Reshaping a nanobody against a bacterial glutaredoxin

The nanobody covers a patch of bacterial glutaredoxin where a loop runs into the start of a helix, presenting an isoleucine, a cysteine, a proline and a phenylalanine in a row. All structures and effects on binding described here come from computer prediction, not from laboratory testing.

Target sequence: MKIQIYTTQICPFCTAAKQLLSSKALPFDEIKVDNNPNLRAEMERLSGQYTVPQIWVSGSHVGGYTDLVECDRSGRLDAMLDD

Starting nanobody: QVQLVESGGGPVEAGGSLRLSCAASGRTASGLQMAWFRQAPGKEREFLSVLVWRIDVYSIADSVKGRFTMSRDPAKITVYLQMNGLKPEDTAVYYCAAGWGDDSDFSGDEKYVDDWGQGTQVTVSS

Predicted starting complex, target first:
């Protein structure tokens, strides 16, 4: 899918990010990093951030929940999905 | 520091419902996260749920998912734990907790709790 989100099981910001994507009918791949230090390290390598959520859209790193909200509000999210 | 007062505990029959409340005072809600924990006799304290005040979104532990939900009253700094389908295994002291920040570090980890309530007893009879 065009959207990937790294999450943990206990993460209200992850829940909120997924709710935002679902409210726009946008499918996504969820990558859970709970108890998986290799996946968490990979997320950190790719994003530069250790915290969840971390979101990619069409191969570009958007950031976390706050970044996704701003990306959506500005119209950039829809633009990124159009390529 | 914030002062936390839980209420709504008590005896309930198996299959019944209770709603716990936790009122917070002493600080503004900026950066506030509020959580529920419980501790059954002879067991370690168990994380149940956490709500991020700013966005009104919560996460809940798998052990109670589908039976417990968390919510807030935006008119006052109060959170609720709605407990449905109660089982004798839910018998515990339920604690409200508060912490600060807008990242995921607080959720589930007691070391990031800044303030605890006194606890409220829930007793589920068979």
């Amino acid at each position: 899918m065009k959207i990937q989100i790294y999450t943990t099981q206990i993460c209200p910001f992850c829940t909120a990010a997924k709710q935002l994507l679902s409210s726009k009918a946008l499918p996504f791949d969820e990558i859970k990093v709970d108890n998986n230090p290799n996946l968490r390290a990979e997320m950190e390598r790719l994003s530069g951030q250790y915290t969840v959520p971390q979101i990619w859209v069409s191969g570009s790193h958007v950031g976390g929940y706050t970044d996704l909200v701003e990306c959506d509000r500005s119209g950039r999210l829809d633009a990124m999905l159009d390529d | 520091q914030v002062q936390l007062v839980e209420s709504g505990g008590g005896p309930v029959e198996a299959g019944g419902s209770l709603r716990l409340s936790c009122a917070a005072s002493g600080r503004t809600a900026s950066g506030l996260q509020m959580a529920w924990f419980r501790q059954a006799p002879g067991k370690e304290r168990e994380f149940l749920s956490v709500l991020v005040w700013r966005i009104d979104v919560y996460s809940i532990a798998d052990s109670v998912k589908g039976r417990f939900t968390m919510s807030r009253d935006p008119a006052k700094i109060t959170v609720y734990l709605q407990m449905n389908g109660l089982k004798p295994e839910d018998t515990a002291v339920y604690y409200c907790a508060a912490g600060w920040g807008d990242d995921s570090d607080f959720s589930g980890d007691e070391k990031y709790v800044d303030d605890w309530g006194q606890g409220t007893q829930v007793t589920v009879s068979s």

Numbering is sequential along each chain, not by an antibody scheme. At the outset, the nanobody's CDR2 residues Val50, Val52, Ile55 and Val57 cover target Pro12, Phe13 and nearby helical residues. Its Phe47, Ser59 and Ser107 meet target Ile10, and its Asp62 hydrogen-bonds to target Gln9. Each mutant is built from, and compared with, the best design so far, called the working design.

G108P replaces a CDR3 glycine that only grazes target Ile10. The mutant is expected to be a stronger binder and becomes the working design. The proline makes no lasting contact, but nanobody Ser59 gains a hydrogen bond to the target's Gln9 backbone and contact with Cys11. Nanobody Ala61 reaches target Ile10, while Asp62 loses its hydrogen bond. Proline restricts the backbone, so it may help by steadying the loop.

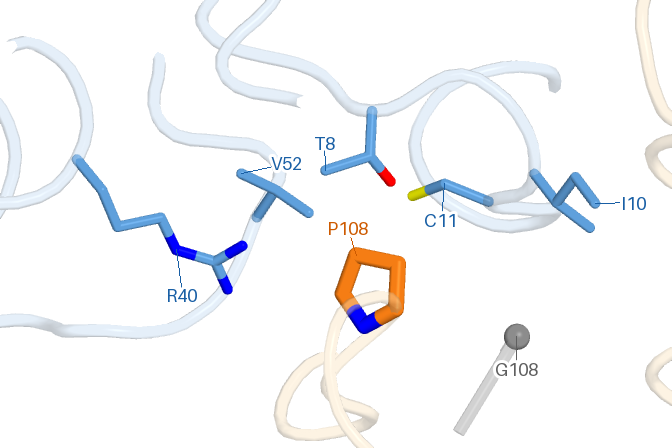
G108P near target Ile10, Cys11 and Arg40, with the old side chain gray, the new one orange and target residues blue. These views use one predicted model apiece and draw its polar contacts as dashes; the text follows the consensus of the predictions, so the two can differ.

The next mutant combines R54E in CDR2 with F106Y, S107F and P108G in CDR3. Of the old residues, only Arg54 reaches the target, brushing Phe13. A weaker binder is expected. None of the new residues holds a contact, the pose shifts, and the contact changes that came with Pro108 are reversed. Losing the proline plausibly contributes.

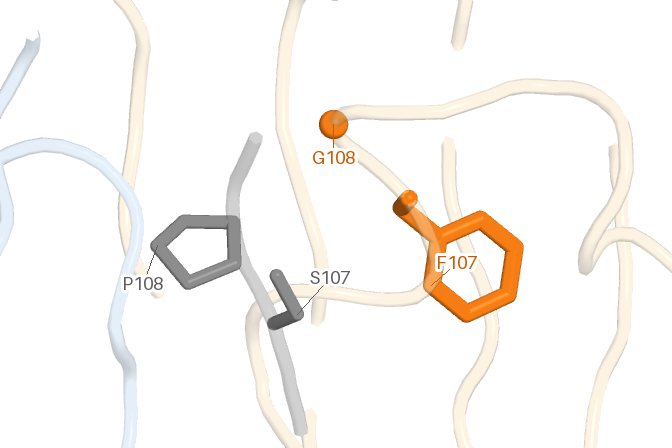
S107F and P108G, with no target residue close enough to draw.

S59F, D105S and D109Y come next. CDR2 Ser59 hydrogen-bonds to the target backbone and nestles against Ile10, Cys11 and Pro12. In CDR3, Asp105 skims target Thr51 and Asp109 makes no contact. This mutant is expected to be a much weaker binder, and no reliable complex emerges. Phenylalanine lacks serine's hydroxyl and may not fit its space, though the other replacements could share the blame.

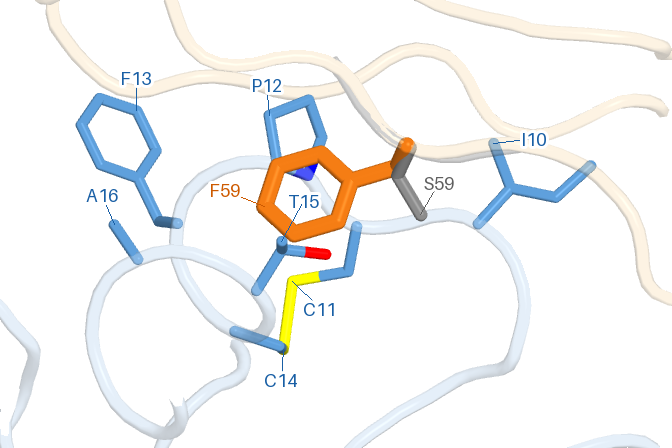
S59F laid onto the earlier pose, beside target Ile10, Cys11, Pro12 and Thr15.

Another mutant joins S59Q to D105S and P108D, changing the same backbone-bonded serine, the aspartate near target Thr51 and the contact-free proline. It too is expected to be a far weaker binder, with no dependable pose. Glutamine can hydrogen-bond but is longer, so position 59 may need a small residue. However, both Ser59 mutants also carry D105S.

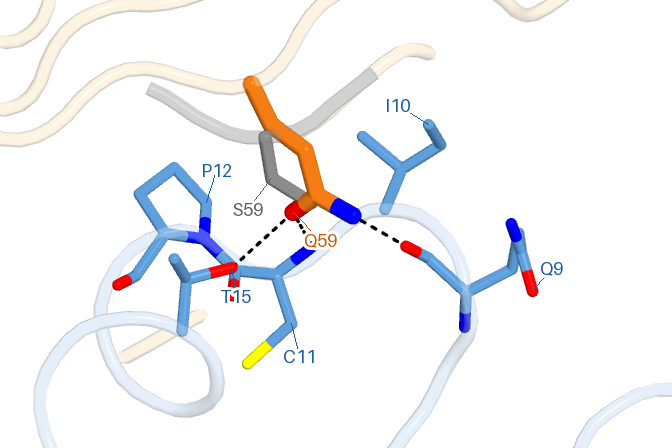
S59Q beside target Gln9, Ile10, Cys11 and Pro12.

V57I and Y58R in CDR2 are tried with D103S and D105S in CDR3. Val57 rests on target Pro12, Thr15 and Ala16, with Tyr58 at the edge of that patch, while Asp103 and Asp105 lightly touch target Phe13 and Thr51, respectively. The expectation is a much weaker binder, whose placement is uncertain. Removing acidic residues while adding arginine shifts the charge considerably, but no single cause can be identified.

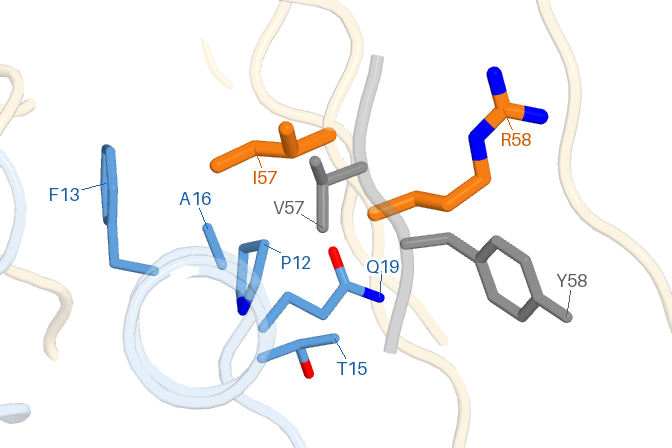
V57I and Y58R near target Pro12, Thr15, Ala16 and Gln19.

V57I now appears with Q33Y in CDR1 and D102S and S107Y in CDR3. Only Val57 has a steady contact beforehand, on target Pro12, Thr15 and Ala16. This combination is expected to be a stronger binder, and all its replacements enter the working design. Ile57 keeps valine's partners, Tyr107 settles against target Pro12, Ser102 brushes Phe13, and Tyr33 makes no contact. The pose shifts, bringing nanobody Ile55, Phe106 and Pro108 against target Pro12, Tyr50 and Ile10, respectively, at the cost of the earlier Ser59 and Ala61 gains. Aromatic rings pair well with proline, so fuller burial of Pro12 is a plausible, unisolated reason.

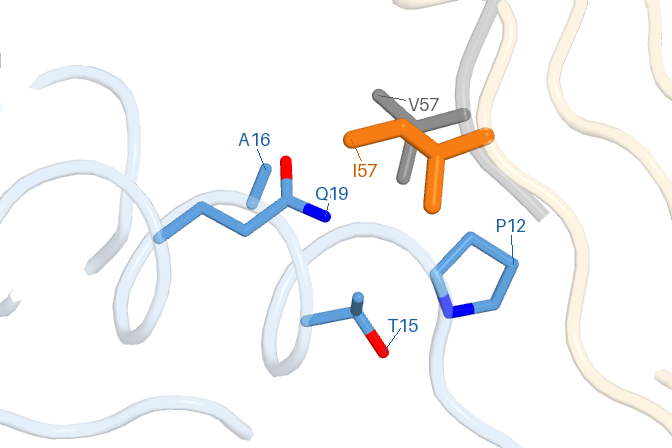
V57I beside target Pro12, Thr15, Ala16 and Gln19.

V52M alone changes the CDR2 valine that lies against target Pro12 and Phe13. The result is expected to be a much weaker binder, and the model cannot place it with confidence. Methionine is also hydrophobic, so shape probably matters: a long, flexible chain may not fit where a compact, branched one does.

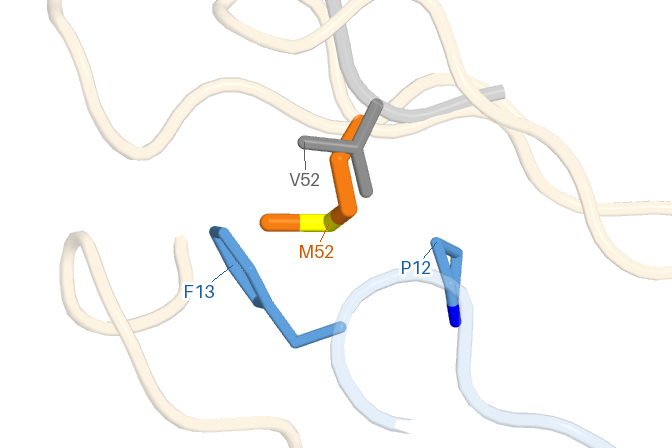
V52M beside target Pro12 and Phe13.

D103Y replaces a CDR3 aspartate that now just reaches target Thr51. A far weaker binder is expected. The tyrosine meets target Phe13 and nanobody Ser59 gains a hydrogen bond to target Thr15, but Ile55 and Tyr107 both lose hold of target Pro12. The new contact seems a poor exchange for that coverage, and the lost charge may also matter.

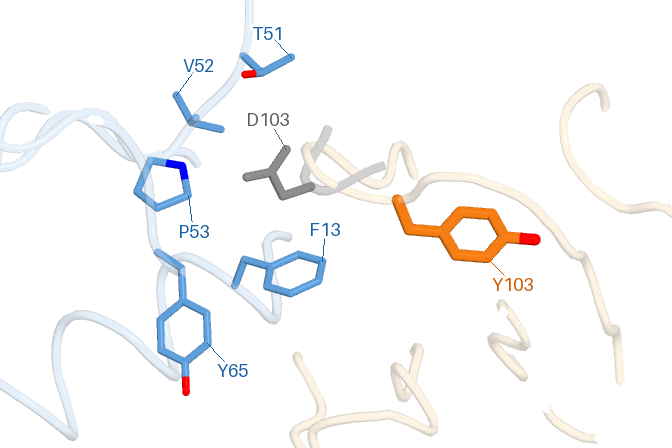
D103Y near target Phe13, Thr51 and Tyr65.

I55T and Y58R in CDR2 accompany S104Y and F106T in CDR3. Ile55 covers target Pro12 and Phe13, Phe106 leans on target Tyr50, and Tyr58 and Ser104 graze target Pro12 and Val52, respectively. This mutant is expected to be a much weaker binder and has no trustworthy pose. The threonines remove hydrophobic surface, a likely cost, although crowding by Tyr104 or the charge of Arg58 could contribute.

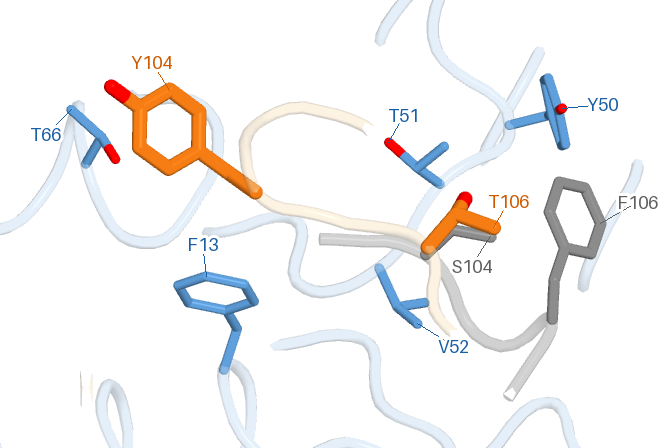
F106T and S104Y laid onto the earlier pose, near target Phe13, Tyr50 and Val52.

D56N in CDR2 and Y112G and V113Y in CDR3 all change residues with no lasting target contact. Together they are expected to give a stronger binder, and they are carried forward. The new residues also stay clear of the target, and nanobody Phe106 loses its contact with target Tyr50. The contacts do not explain the gain, which may come from loop shape or charge.

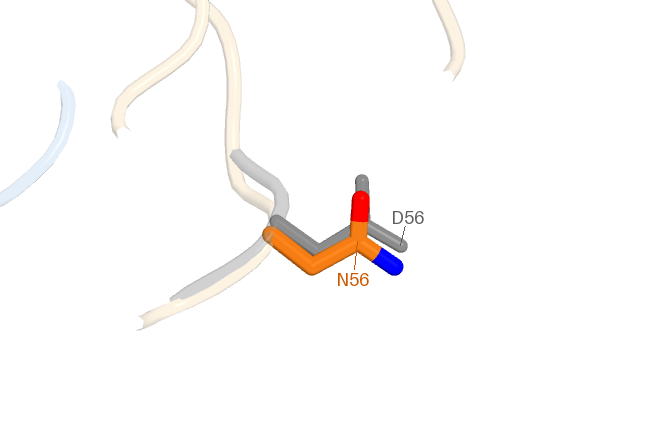
D56N, with no target residue close enough to draw.

R54E, I57T, Y107F and P108G are then combined. Arg54 brushes target Phe13 and Thr66, Ile57 covers Pro12, Thr15 and Ala16, Tyr107 lies on Pro12, and Pro108 on Ile10. The mutant is expected to be a weaker binder. Thr57 keeps the same partners and Phe107 adds target Phe13, but Glu54 makes no contact and Gly108 only skims Ile10. Nanobody Ser104 also loses the contact with target Cys11 that it has in the working design. A looser CDR3 is one possible cause.

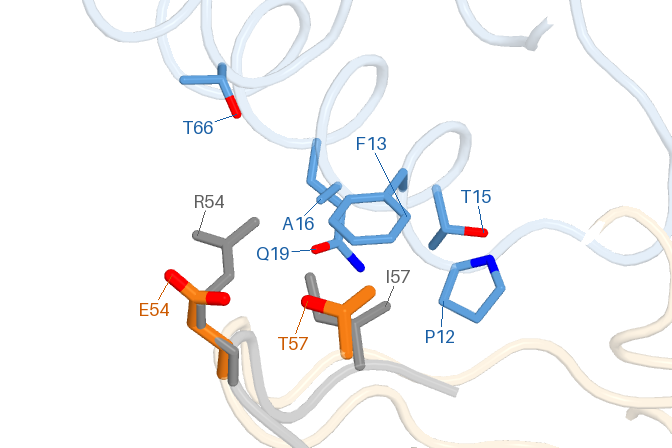
I57T and R54E near target Pro12, Phe13, Thr15 and Thr66.

D103Q swaps the aspartate beside target Thr51 for a longer, neutral amide. Here a weaker binder is expected. Gln103 has no steady partner, and nanobody Ser104 leaves target Cys11, which suggests that the aspartate helps position this stretch of CDR3.

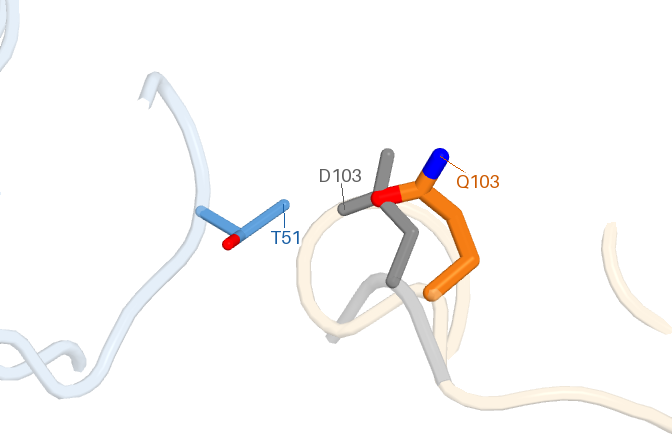
D103Q near target Thr51.

R54E returns with N56D, I57V and Y107G. Arg54 lightly touches target Phe13 and Thr66, Asn56 is free of the target, and Ile57 and Tyr107 both cover Pro12. The combination is expected to be a much weaker binder. Neither new acid makes contact, Val57 misses target Ala16, and Gly107 merely grazes Ile10. Nanobody Ile55 and Ser104 lose target Pro12 and Cys11, respectively. Thinner packing around Pro12 probably explains part of the drop.

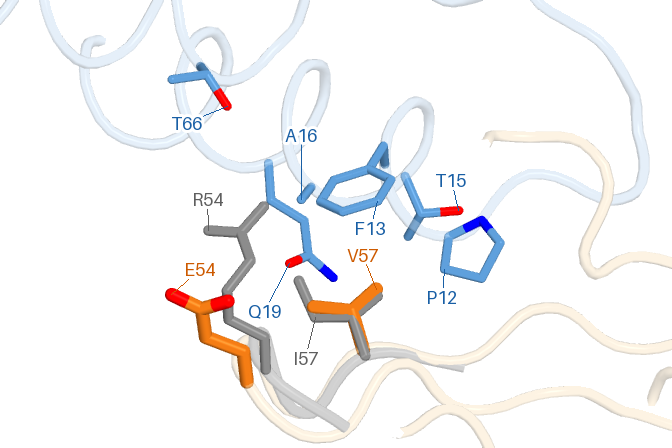
I57V and R54E near target Pro12, Phe13, Ala16 and Thr66.

I57P, Y58E and D105K alter the isoleucine on the target helix, the tyrosine grazing target Pro12, and an aspartate that in the working design forms a salt bridge with target Arg40. A far weaker binder is expected, with no credible complex. Lysine would repel Arg40, and proline could distort the CDR2 backbone; either might suffice.

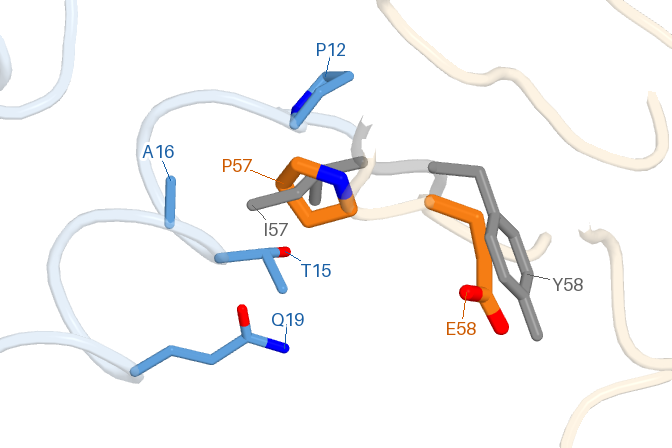
I57P and Y58E near target Pro12, Thr15 and Ala16.

D103L puts a hydrophobic side chain in place of the aspartate skimming target Thr51. It is expected to make a much weaker binder. Leu103 finds no partner, and nanobody Ser104 again loses target Cys11. Every replacement at 103 removes a short, charged side chain and fares worse, so the aspartate may support the loop despite its slight contact.

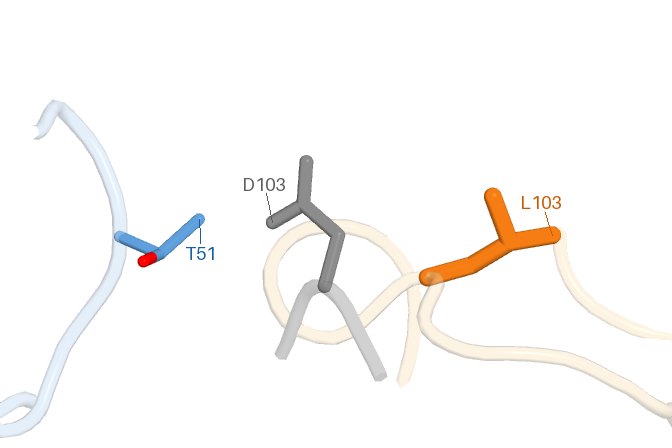
D103L near target Thr51.

R54E by itself reverses the charge of the arginine brushing target Phe13 and Thr66. This mutant is expected to be a weaker binder. Glu54 loses those light contacts and nothing else changes, so arginine's reach or charge seems useful. This replacement may account for some of the loss in the earlier mutants that carry it.

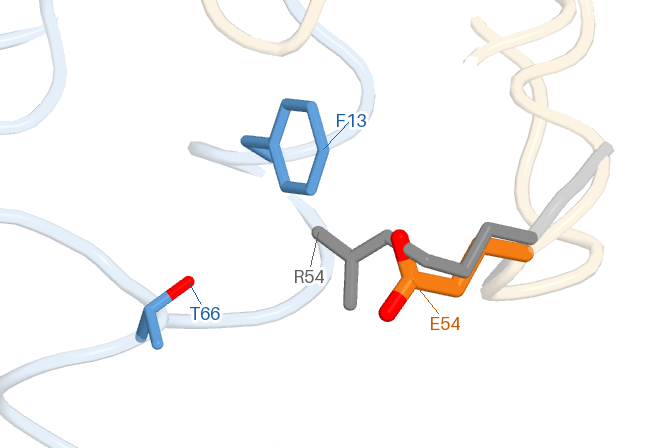
R54E near target Phe13 and Thr66.

V52F, D105Y and P108V change the valine on target Pro12 and Phe13, the aspartate paired with Arg40, and the proline on Ile10. The expectation is a much weaker binder, again without a reliable pose. Phenylalanine may crowd position 52, as methionine seems to, but the salt bridge and the proline's rigidity are removed at the same time.

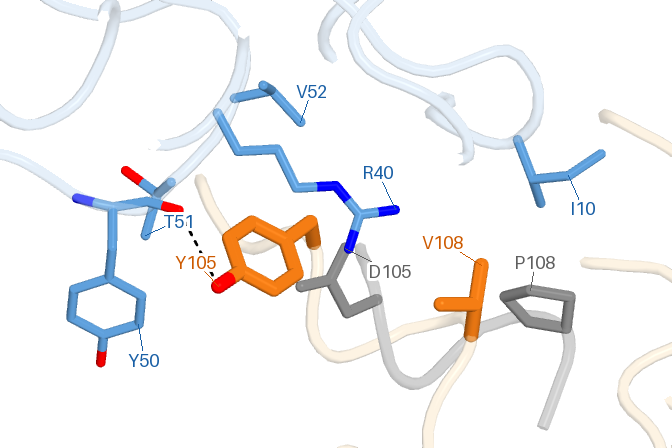
D105Y and P108V near target Ile10, Arg40 and Tyr50.

The best design overall carries Q33Y, D56N, V57I, D102S, S107Y, G108P, Y112G and V113Y. It is expected to be a much stronger binder than the starting nanobody, though its predicted interface is only moderately confident.

Final nanobody: QVQLVESGGGPVEAGGSLRLSCAASGRTASGLYMAWFRQAPGKEREFLSVLVWRINIYSIADSVKGRFTMSRDPAKITVYLQMNGLKPEDTAVYYCAAGWGSDSDFYPDEKGYDDWGQGTQVTVSS

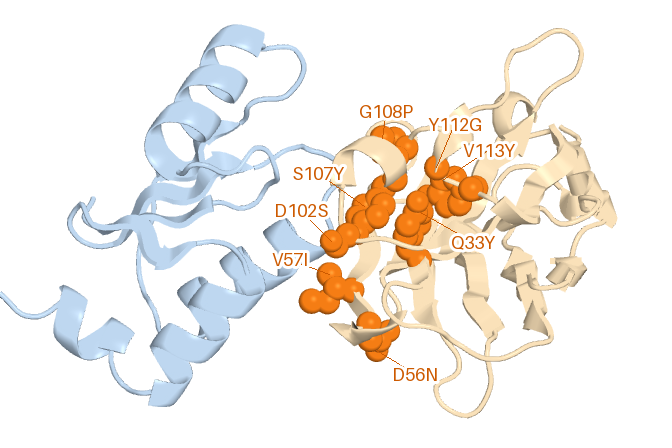
The final complex, with the target pale blue, the nanobody pale orange and side chains that differ from the start as orange spheres.

The predictions favor a close hydrophobic fit around target Pro12 and Phe13, supplied by nanobody Val50, Val52, Ile55, Ile57 and Tyr107, with a compact side chain at 52. Beside this core, they favor Phe47 and a rigid Pro108 against target Ile10, and small serines at 59 and 104 by target Cys11, with Ser59 bonding to its backbone. At the rim, the best design pairs Asp105 with target Arg40 and Asp62 with target Gln9, and keeps Arg54 and Asp103 despite their faint contacts. The predictions disfavor lengthening residue 52, putting an acid at 54 and replacing Asp103. On evidence from combined replacements only, they also disfavor enlarging Ser59, replacing Asp105 and removing the ring at 107.